# A minibinder against the ribonuclease P protein component

The binder covers a surface of the ribonuclease P protein component from Planctomycetota where beta strands meet flanking helices and loops. The surface mixes aliphatic and aromatic side chains with many lysines and arginines. All structures and binding effects described here are computed predictions, and none has been measured.

Target sequence: MYNVGRMSYPAGKNLRLRLSNEISRVFDAGRRASDGRMTLWGAPSPAPTPARLGVAVSKKHGNAVRRNRVKRLCREAFRLLRPKLPPDMDFMIVPRVDNNMSLDGLRESILRLTWKIANEASARREQEQ

Starting binder, 84 residues: MEIKRIYVGKAEREGEEPKAVFLIVYGDEIHLFIVDSDFPEEFLDQLLNVAKEIKKEDIDRLENGETVKLTKDGTSITLRKAKQ

In silico complex, binder last:
Amino acid sequence: MYNVGRMSYPAGKNLRLRLSNEISRVFDAGRRASDGRMTLWGAPSPAPTPARLGVAVSKKHGNAVRRNRVKRLCREAFRLLRPKLPPDMDFMIVPRVDNNMSLDGLRESILRLTWKIANEASARREQEQ
Amino acid sequence: MEIKRIYVGKAEREGEEPKAVFLIVYGDEIHLFIVDSDFPEEFLDQLLNVAKEIKKEDIDRLENGETVKLTKDGTSITLRKAKQ
Repeated sequence: MYNVGRMSYPAGKNLRLRLSNEISRVFDAGRRASDGRMTLWGAPSPAPTPARLGVAVSKKHGNAVRRNRVKRLCREAFRLLRPKLPPDMDFMIVPRVDNNMSLDGLRESILRLTWKIANEASARREQEQ
Repeated sequence: MEIKRIYVGKAEREGEEPKAVFLIVYGDEIHLFIVDSDFPEEFLDQLLNVAKEIKKEDIDRLENGETVKLTKDGTSITLRKAKQ
């Protein structure tokens, strides 16, 4: 990567969980919630940040084209919701493999499950203090 | 969908940065999951071939908190039990 007078490239990529230690931390310390569309893990971010997202897919979601479609739908739903999602949280989405994906359904699940996780994390922290 | 066990880790092959992977056990099935949309399809196929080498002894070691590395044809997966 060479320097071309720009300091960063697109903000959306900075809000994706990509490093294995970031992902492992969410599964190690995170709380999970699920519904008929997905299972979601979430943990507090190590530093203040808008909600960050990782999307997990498997061969069971289909071929490369279908898996890419699943990832794109999840990321789009998250992007549209991000101003309404809990800040300072890292989330991992594991979509159901047999799910008929719709953008509206994903948005509904993401919004509900992220806040369920965030509210449980806040309540637990206050209890411990 | 009933998630029973999660093993977290990374996949490696020569000349590439390590990539995050994990295994989810649904009942009696083990599914390999990747995070990051840029995974080459042939690399994912190699990872599945490595994952098929998982034996009961490997699972026992993972459940005991050990790190397990599986290698086949220059591709490796290193796994551990999630701490939850």

The starting binder has no reliably modelled position on the target. Every mutation is in the binder, and each mutant is compared with the parent sequence, meaning the best design up to that point.

## Asp45Glu + Leu48Glu

Both positions lie in the binder's first helix, with no contacts assignable in the parent. The mutant ranks about level. Its placement is still uncertain, so extra negative charge here does not appear sufficient to settle the binder.

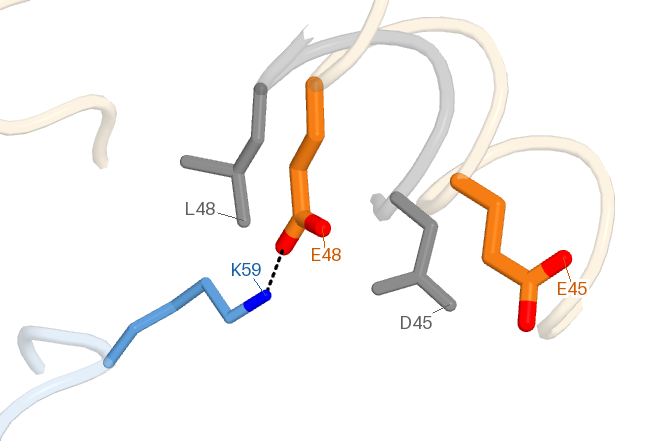
Asp45Glu + Leu48Glu near target Lys59, with old side chains in gray, new ones in orange and target residues in blue. Each close-up shows one of several predicted models, with close polar atoms joined by dashes; the discussion ignores those that don't recur across predictions.

## Leu44Arg

Leu44, in the same helix, also has no known partner yet. Arginine underperforms in silico. The binder remains without a dependable pose, and repulsion from the basic target surface is only a possible explanation.

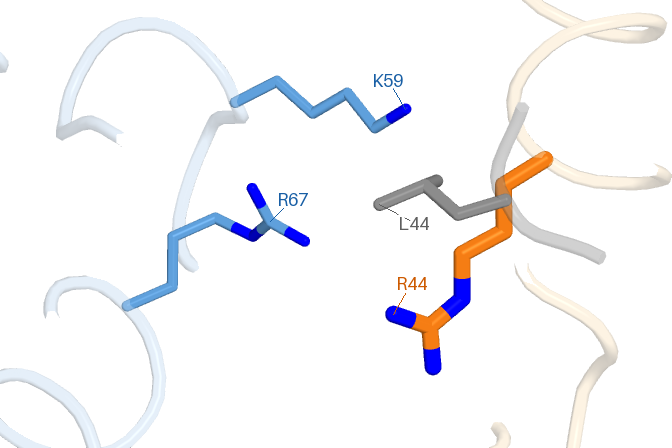
Leu44Arg with target Lys59 and Arg67.

## Phe22Lys + Tyr26Val

These mutations replace two aromatic residues of the second strand, whose contacts are undefined. The result is a predicted loss. No convincing complex emerges, and the effects of the two mutations cannot be separated.

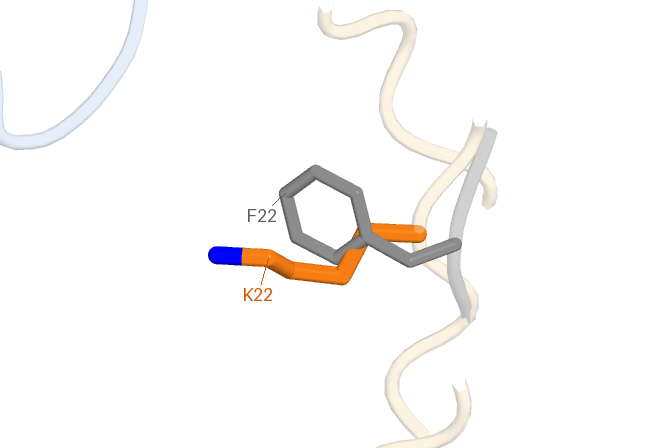
Phe22Lys, with the old binder laid onto the new pose and no target residue close enough to draw.

## Phe33Asp

Phe33 sits in the third strand, its partners likewise unresolved. With aspartate there, the design ranks worse and its docking stays uncertain. Trading a large ring for a small, charged group may remove useful nonpolar surface.

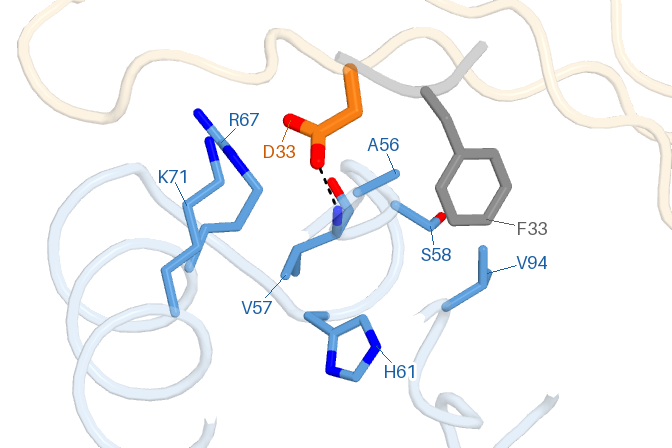
Phe33Asp with target residues including Ala56, Val57, Ser58 and Val94.

## Ile34Val

The next residue along the strand, Ile34, has no established contact either. Shortening it leaves the ranking essentially unchanged. Val34 makes no consistent contact with the target, and the starting design remains the parent sequence.

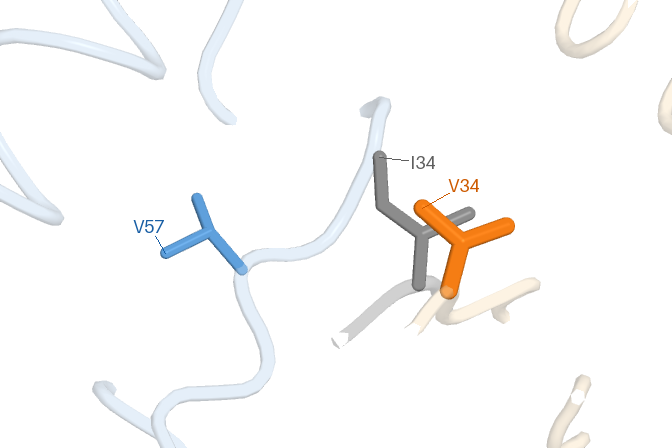
Ile34Val beside target Val57.

## Phe22Val

This mutation changes second-strand Phe22 on its own, in a parent that still lacks a settled pose. The mutant outperforms it in silico and becomes the parent sequence.

Val22 rests against target Phe27, and the binder now has an interface that can be described. A compact, nonpolar residue that favors strands may fit beside that ring better than bulky phenylalanine or the charged lysine tried earlier.

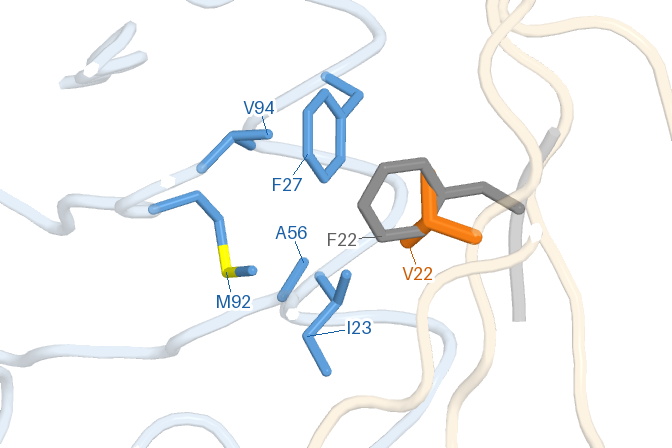
Phe22Val with target Ile23, Phe27, Ala56, Met92 and Val94.

## Glu29Lys

Glu29, in the third strand, forms a salt bridge with target Lys60. Reversing its charge makes no appreciable difference to the ranking, and the parent is kept.

Lys29 finds no lasting partner. Elsewhere, binder Asp36 gains a backbone hydrogen bond with target Val55, and binder Ile3 leaves target Thr39. The bridge to Lys60 appears dispensable.

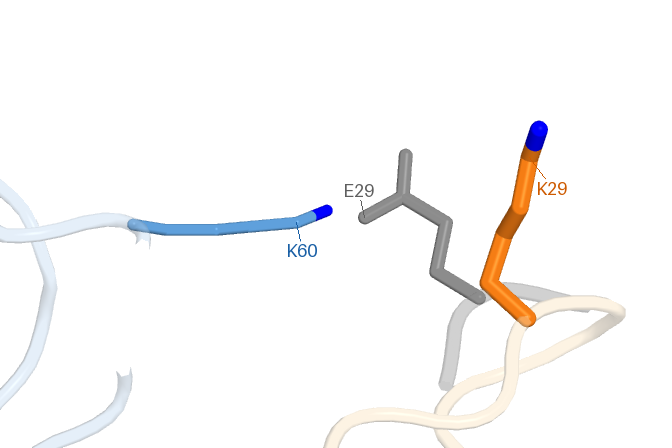
Glu29Lys beside target Lys60.

## Phe33Tyr

In the current parent, Phe33 lies against target Ala56, Val57, Ser58 and Val94. Adding a hydroxyl brings a large predicted gain, and Tyr33 is carried forward.

Tyrosine touches the same residues, while the binder loses its Glu29 bridge, the Ile3 contact with target Thr39 and the Ile24 contact with target Val94. These contacts do not explain the gain. Given the aspartate result, one reading is that the site needs a ring and can also accommodate a polar tip.

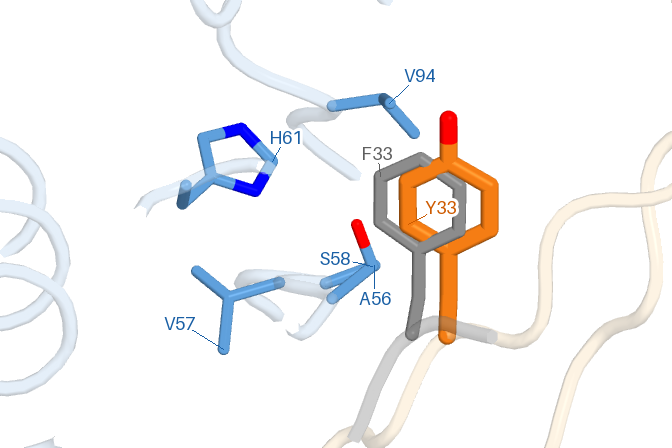
Phe33Tyr with target Ala56, Val57, Ser58, His61 and Val94.

## Ala20Pro + Ile34Thr

Binder Ala20, in the second strand, touches target Ser20 and Ile23, while Ile34 hydrogen-bonds backbone to backbone with target Val57. The double mutant ranks better and takes over as the parent sequence.

Both positions keep their contacts, and binder Asp36 adds a salt bridge with target Arg18 and a backbone hydrogen bond to Arg75. Proline may stiffen the chain, and threonine suits strand pairing, but neither can be credited alone.

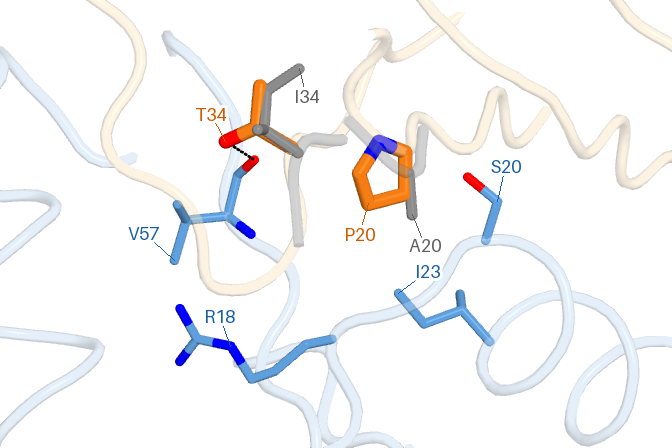
Ala20Pro + Ile34Thr with target Arg18, Ser20, Ile23 and Val57.

## Pro20Ser

Pro20 nestles against target Ser20 and Ile23. Replacing it with serine produces a predicted loss, so proline stays.

The new serine only grazes target Arg18, Leu19, Ser20 and Ile23. Alanine and proline both pack here, suggesting a preference for a small nonpolar residue. This supports keeping proline but does not show that it caused the previous gain.

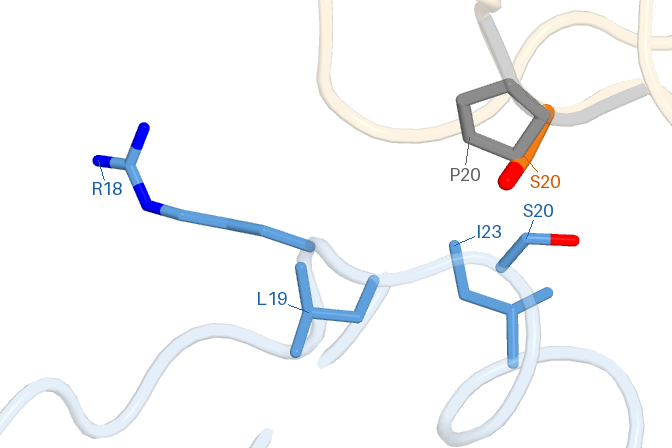
Pro20Ser with target Arg18, Leu19, Ser20 and Ile23.

## Ile24Val

Binder Ile24, in the second strand, makes only glancing contact with target Trp41 and Val94. The valine mutant ranks far worse.

Val24 has no persistent target contact, and binder Ile3 loses its packing against target Arg32. Such modest changes hardly account for so large a drop. The missing methyl group may help shape the nonpolar face or support the binder's own fold.

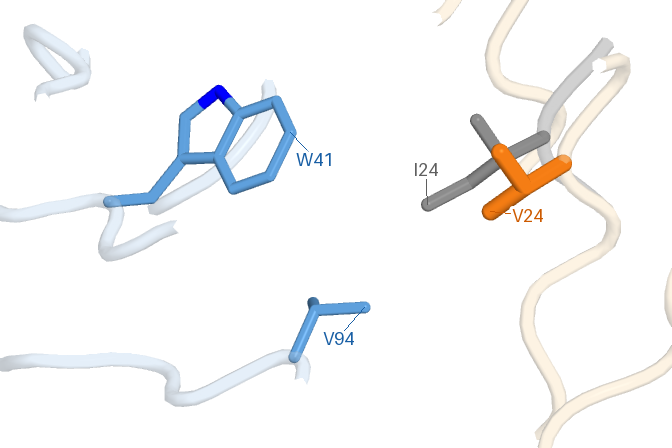
Ile24Val with target Trp41 and Val94.

## Leu44Asp

Leu44 now packs against target Lys59. Aspartate in its place underperforms in silico by a wide margin.

Asp44 forms salt bridges with target Lys59 and Arg67 and a backbone hydrogen bond to Lys59. Binder Leu32 also gains contacts with Lys59, and Thr34 with target Lys71. However, binder Asp36, Asp38 and Glu41 lose their bridges to target Arg18, Lys71 and Lys59, respectively, so the new ion pairs seem to displace existing ones. Since arginine also ranked worse, this position probably needs nonpolar contact with the lysine's hydrocarbon chain.

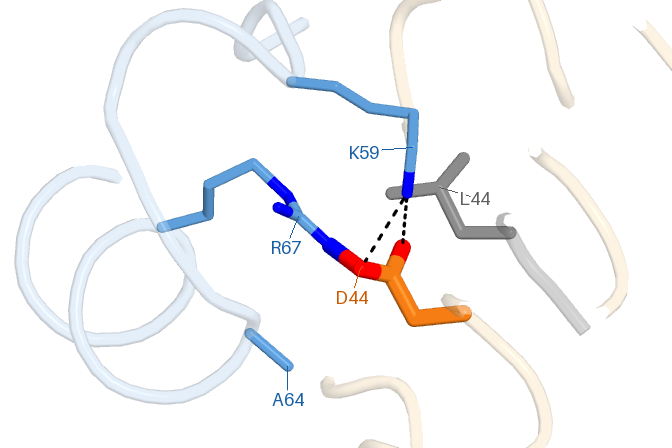
Leu44Asp with target Lys59, Ala64 and Arg67.

## Glu29Lys + Leu44Asp

In this parent, Glu29 has no regular partner and Leu44 leans on target Lys59. Changing both gives a large predicted loss.

Lys29 stays unengaged, while Asp44 bridges to target Arg67 and makes a backbone hydrogen bond to Lys59. Binder Asp38 and Glu41 again lose their bridges to target Lys71 and Lys59. Leu44Asp is the likely cause, since it does similar damage alone and Glu29Lys was neutral in an earlier parent.

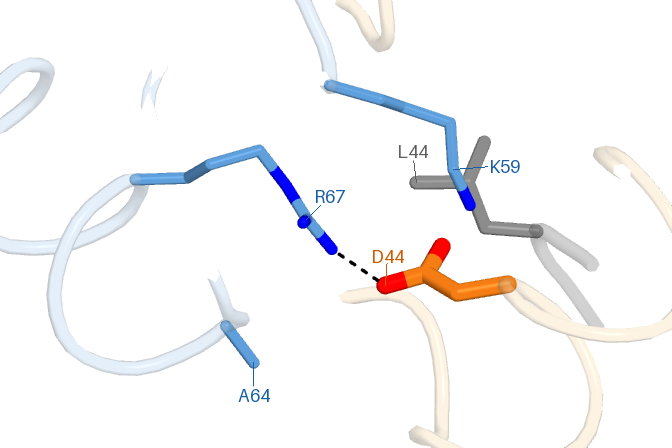
Leu44Asp in the double mutant, with target Lys59, Ala64 and Arg67.

## Asp36Ser

Asp36, in the loop after the third strand, forms salt bridges with target Arg16, Arg18 and Arg75, plus hydrogen bonds involving backbone atoms with Val55, Lys71 and Arg75. The serine mutant ranks about the same, and the parent stands.

Ser36 retains only the bond to Lys71, and binder Ser37 and Asp38 lose their links to that lysine. The loop's polar network may contribute less than it appears to, perhaps because water competes well for these charges.

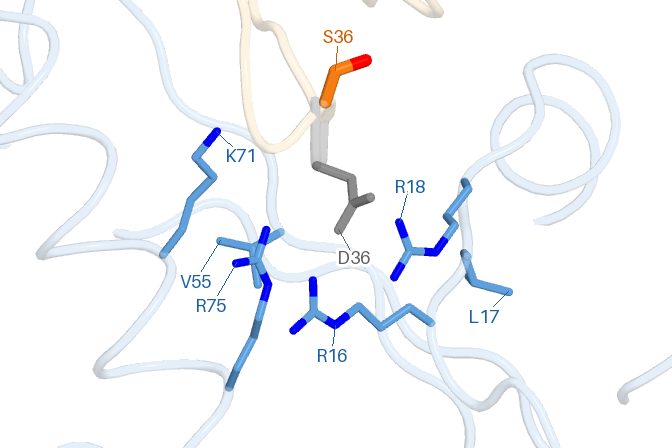
Asp36Ser with target residues including Arg16, Arg18, Lys71 and Arg75.

## Gln84Ile

The binder's C-terminal Gln84 lies against target Asp28. Isoleucine ranks worse there. It shifts onto target Gly30, and a branched hydrophobic side chain plausibly suits this polar edge less well than glutamine.

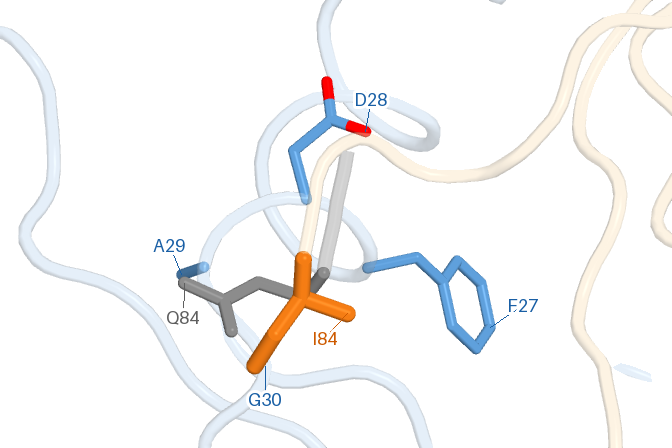
Gln84Ile with target Phe27, Asp28, Ala29 and Gly30.

## Glu41Phe + Asp45Arg

On the first helix, Glu41 forms salt bridges with target Lys59 and Arg67, and Asp45 with Lys59. Replacing both leads to a steep predicted loss.

Neither new residue holds a target contact, and binder Leu44 comes away from Lys59. New packing by binder Ile3 on target Thr39 and Ile24 on target Val94 does not compensate. Removing the acids and adding a positive charge probably disengages the helix, though each mutation's share is unknown.

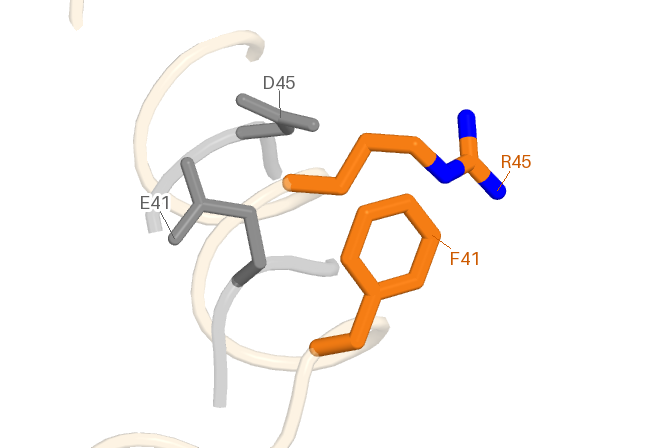
Glu41Phe + Asp45Arg, with the old binder laid onto the new pose and no target residue near enough to draw.

## His31Gln + Leu48Glu

Third-strand His31 touches target Lys60, and helical Leu48 touches target Lys59. The mutant ties roughly with the parent, which is retained.

Both replacements keep those contacts. Binder Glu29 regains its bridge to Lys60, while Asp36 loses its bridge to target Arg18 and its bonds to Val55 and Arg75. The two positions seem tolerant of polar residues, although offsetting effects cannot be excluded.

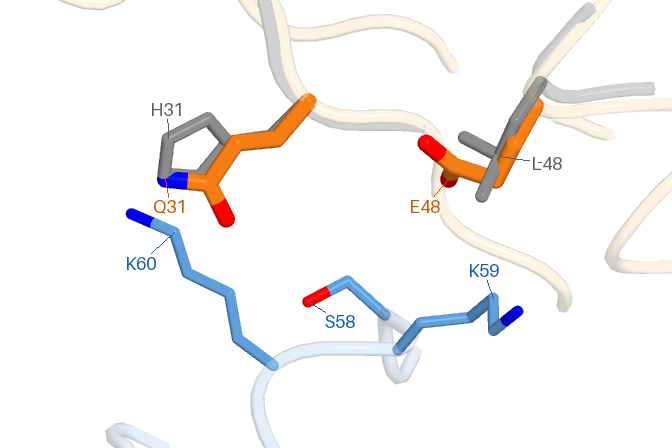
His31Gln + Leu48Glu with target Ser58, Lys59 and Lys60.

## Ala20Pro + Phe22Val + Phe33Tyr + Ile34Thr

The best design carries these four mutations. It ranks far better than the start and has a confidently predicted interface.

Final sequence: MEIKRIYVGKAEREGEEPKPVVLIVYGDEIHLYTVDSDFPEEFLDQLLNVAKEIKKEDIDRLENGETVKLTKDGTSITLRKAKQ

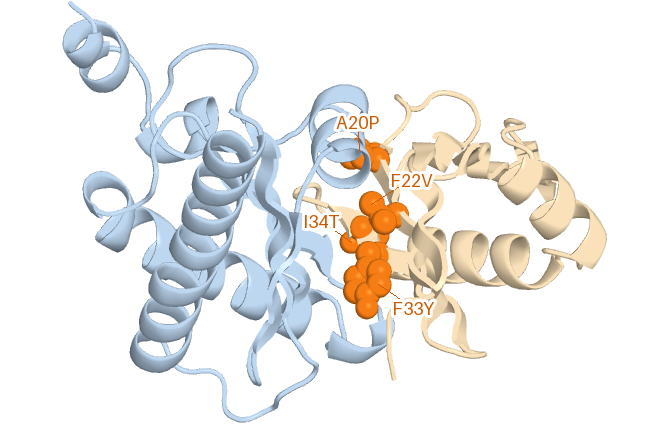
The final complex, with the target in pale blue, the binder in pale orange and the mutated side chains as orange spheres.

## What this target wants from a binder

The predictions favor a binder that pairs its backbone with the target strand at Val57 and covers the adjoining nonpolar surface. Binder position 33 does best with tyrosine, over target Ala56, Val57, Ser58 and Val94. Position 22 favors compact valine against target Phe27, position 20 a small nonpolar residue such as proline against target Ile23, and position 24 isoleucine despite its light contact. Binder Ile3, Ile6, Val8 and Val35 complete this face, but their preferences are untested.

Around target Lys59 and Arg67, the predictions favor leucine at binder position 44, flanked by acids at 41 and 45. At the edge near target Asp28, they prefer glutamine to isoleucine at position 84. Binder positions 29, 31, 36 and 48 look more permissive.

The changes to avoid are either charge at 44, aspartate at 33, serine at 20, shortening Ile24 and removing both helix acids together. Even on this basic surface, extra salt bridges are not predicted to make up for lost nonpolar packing.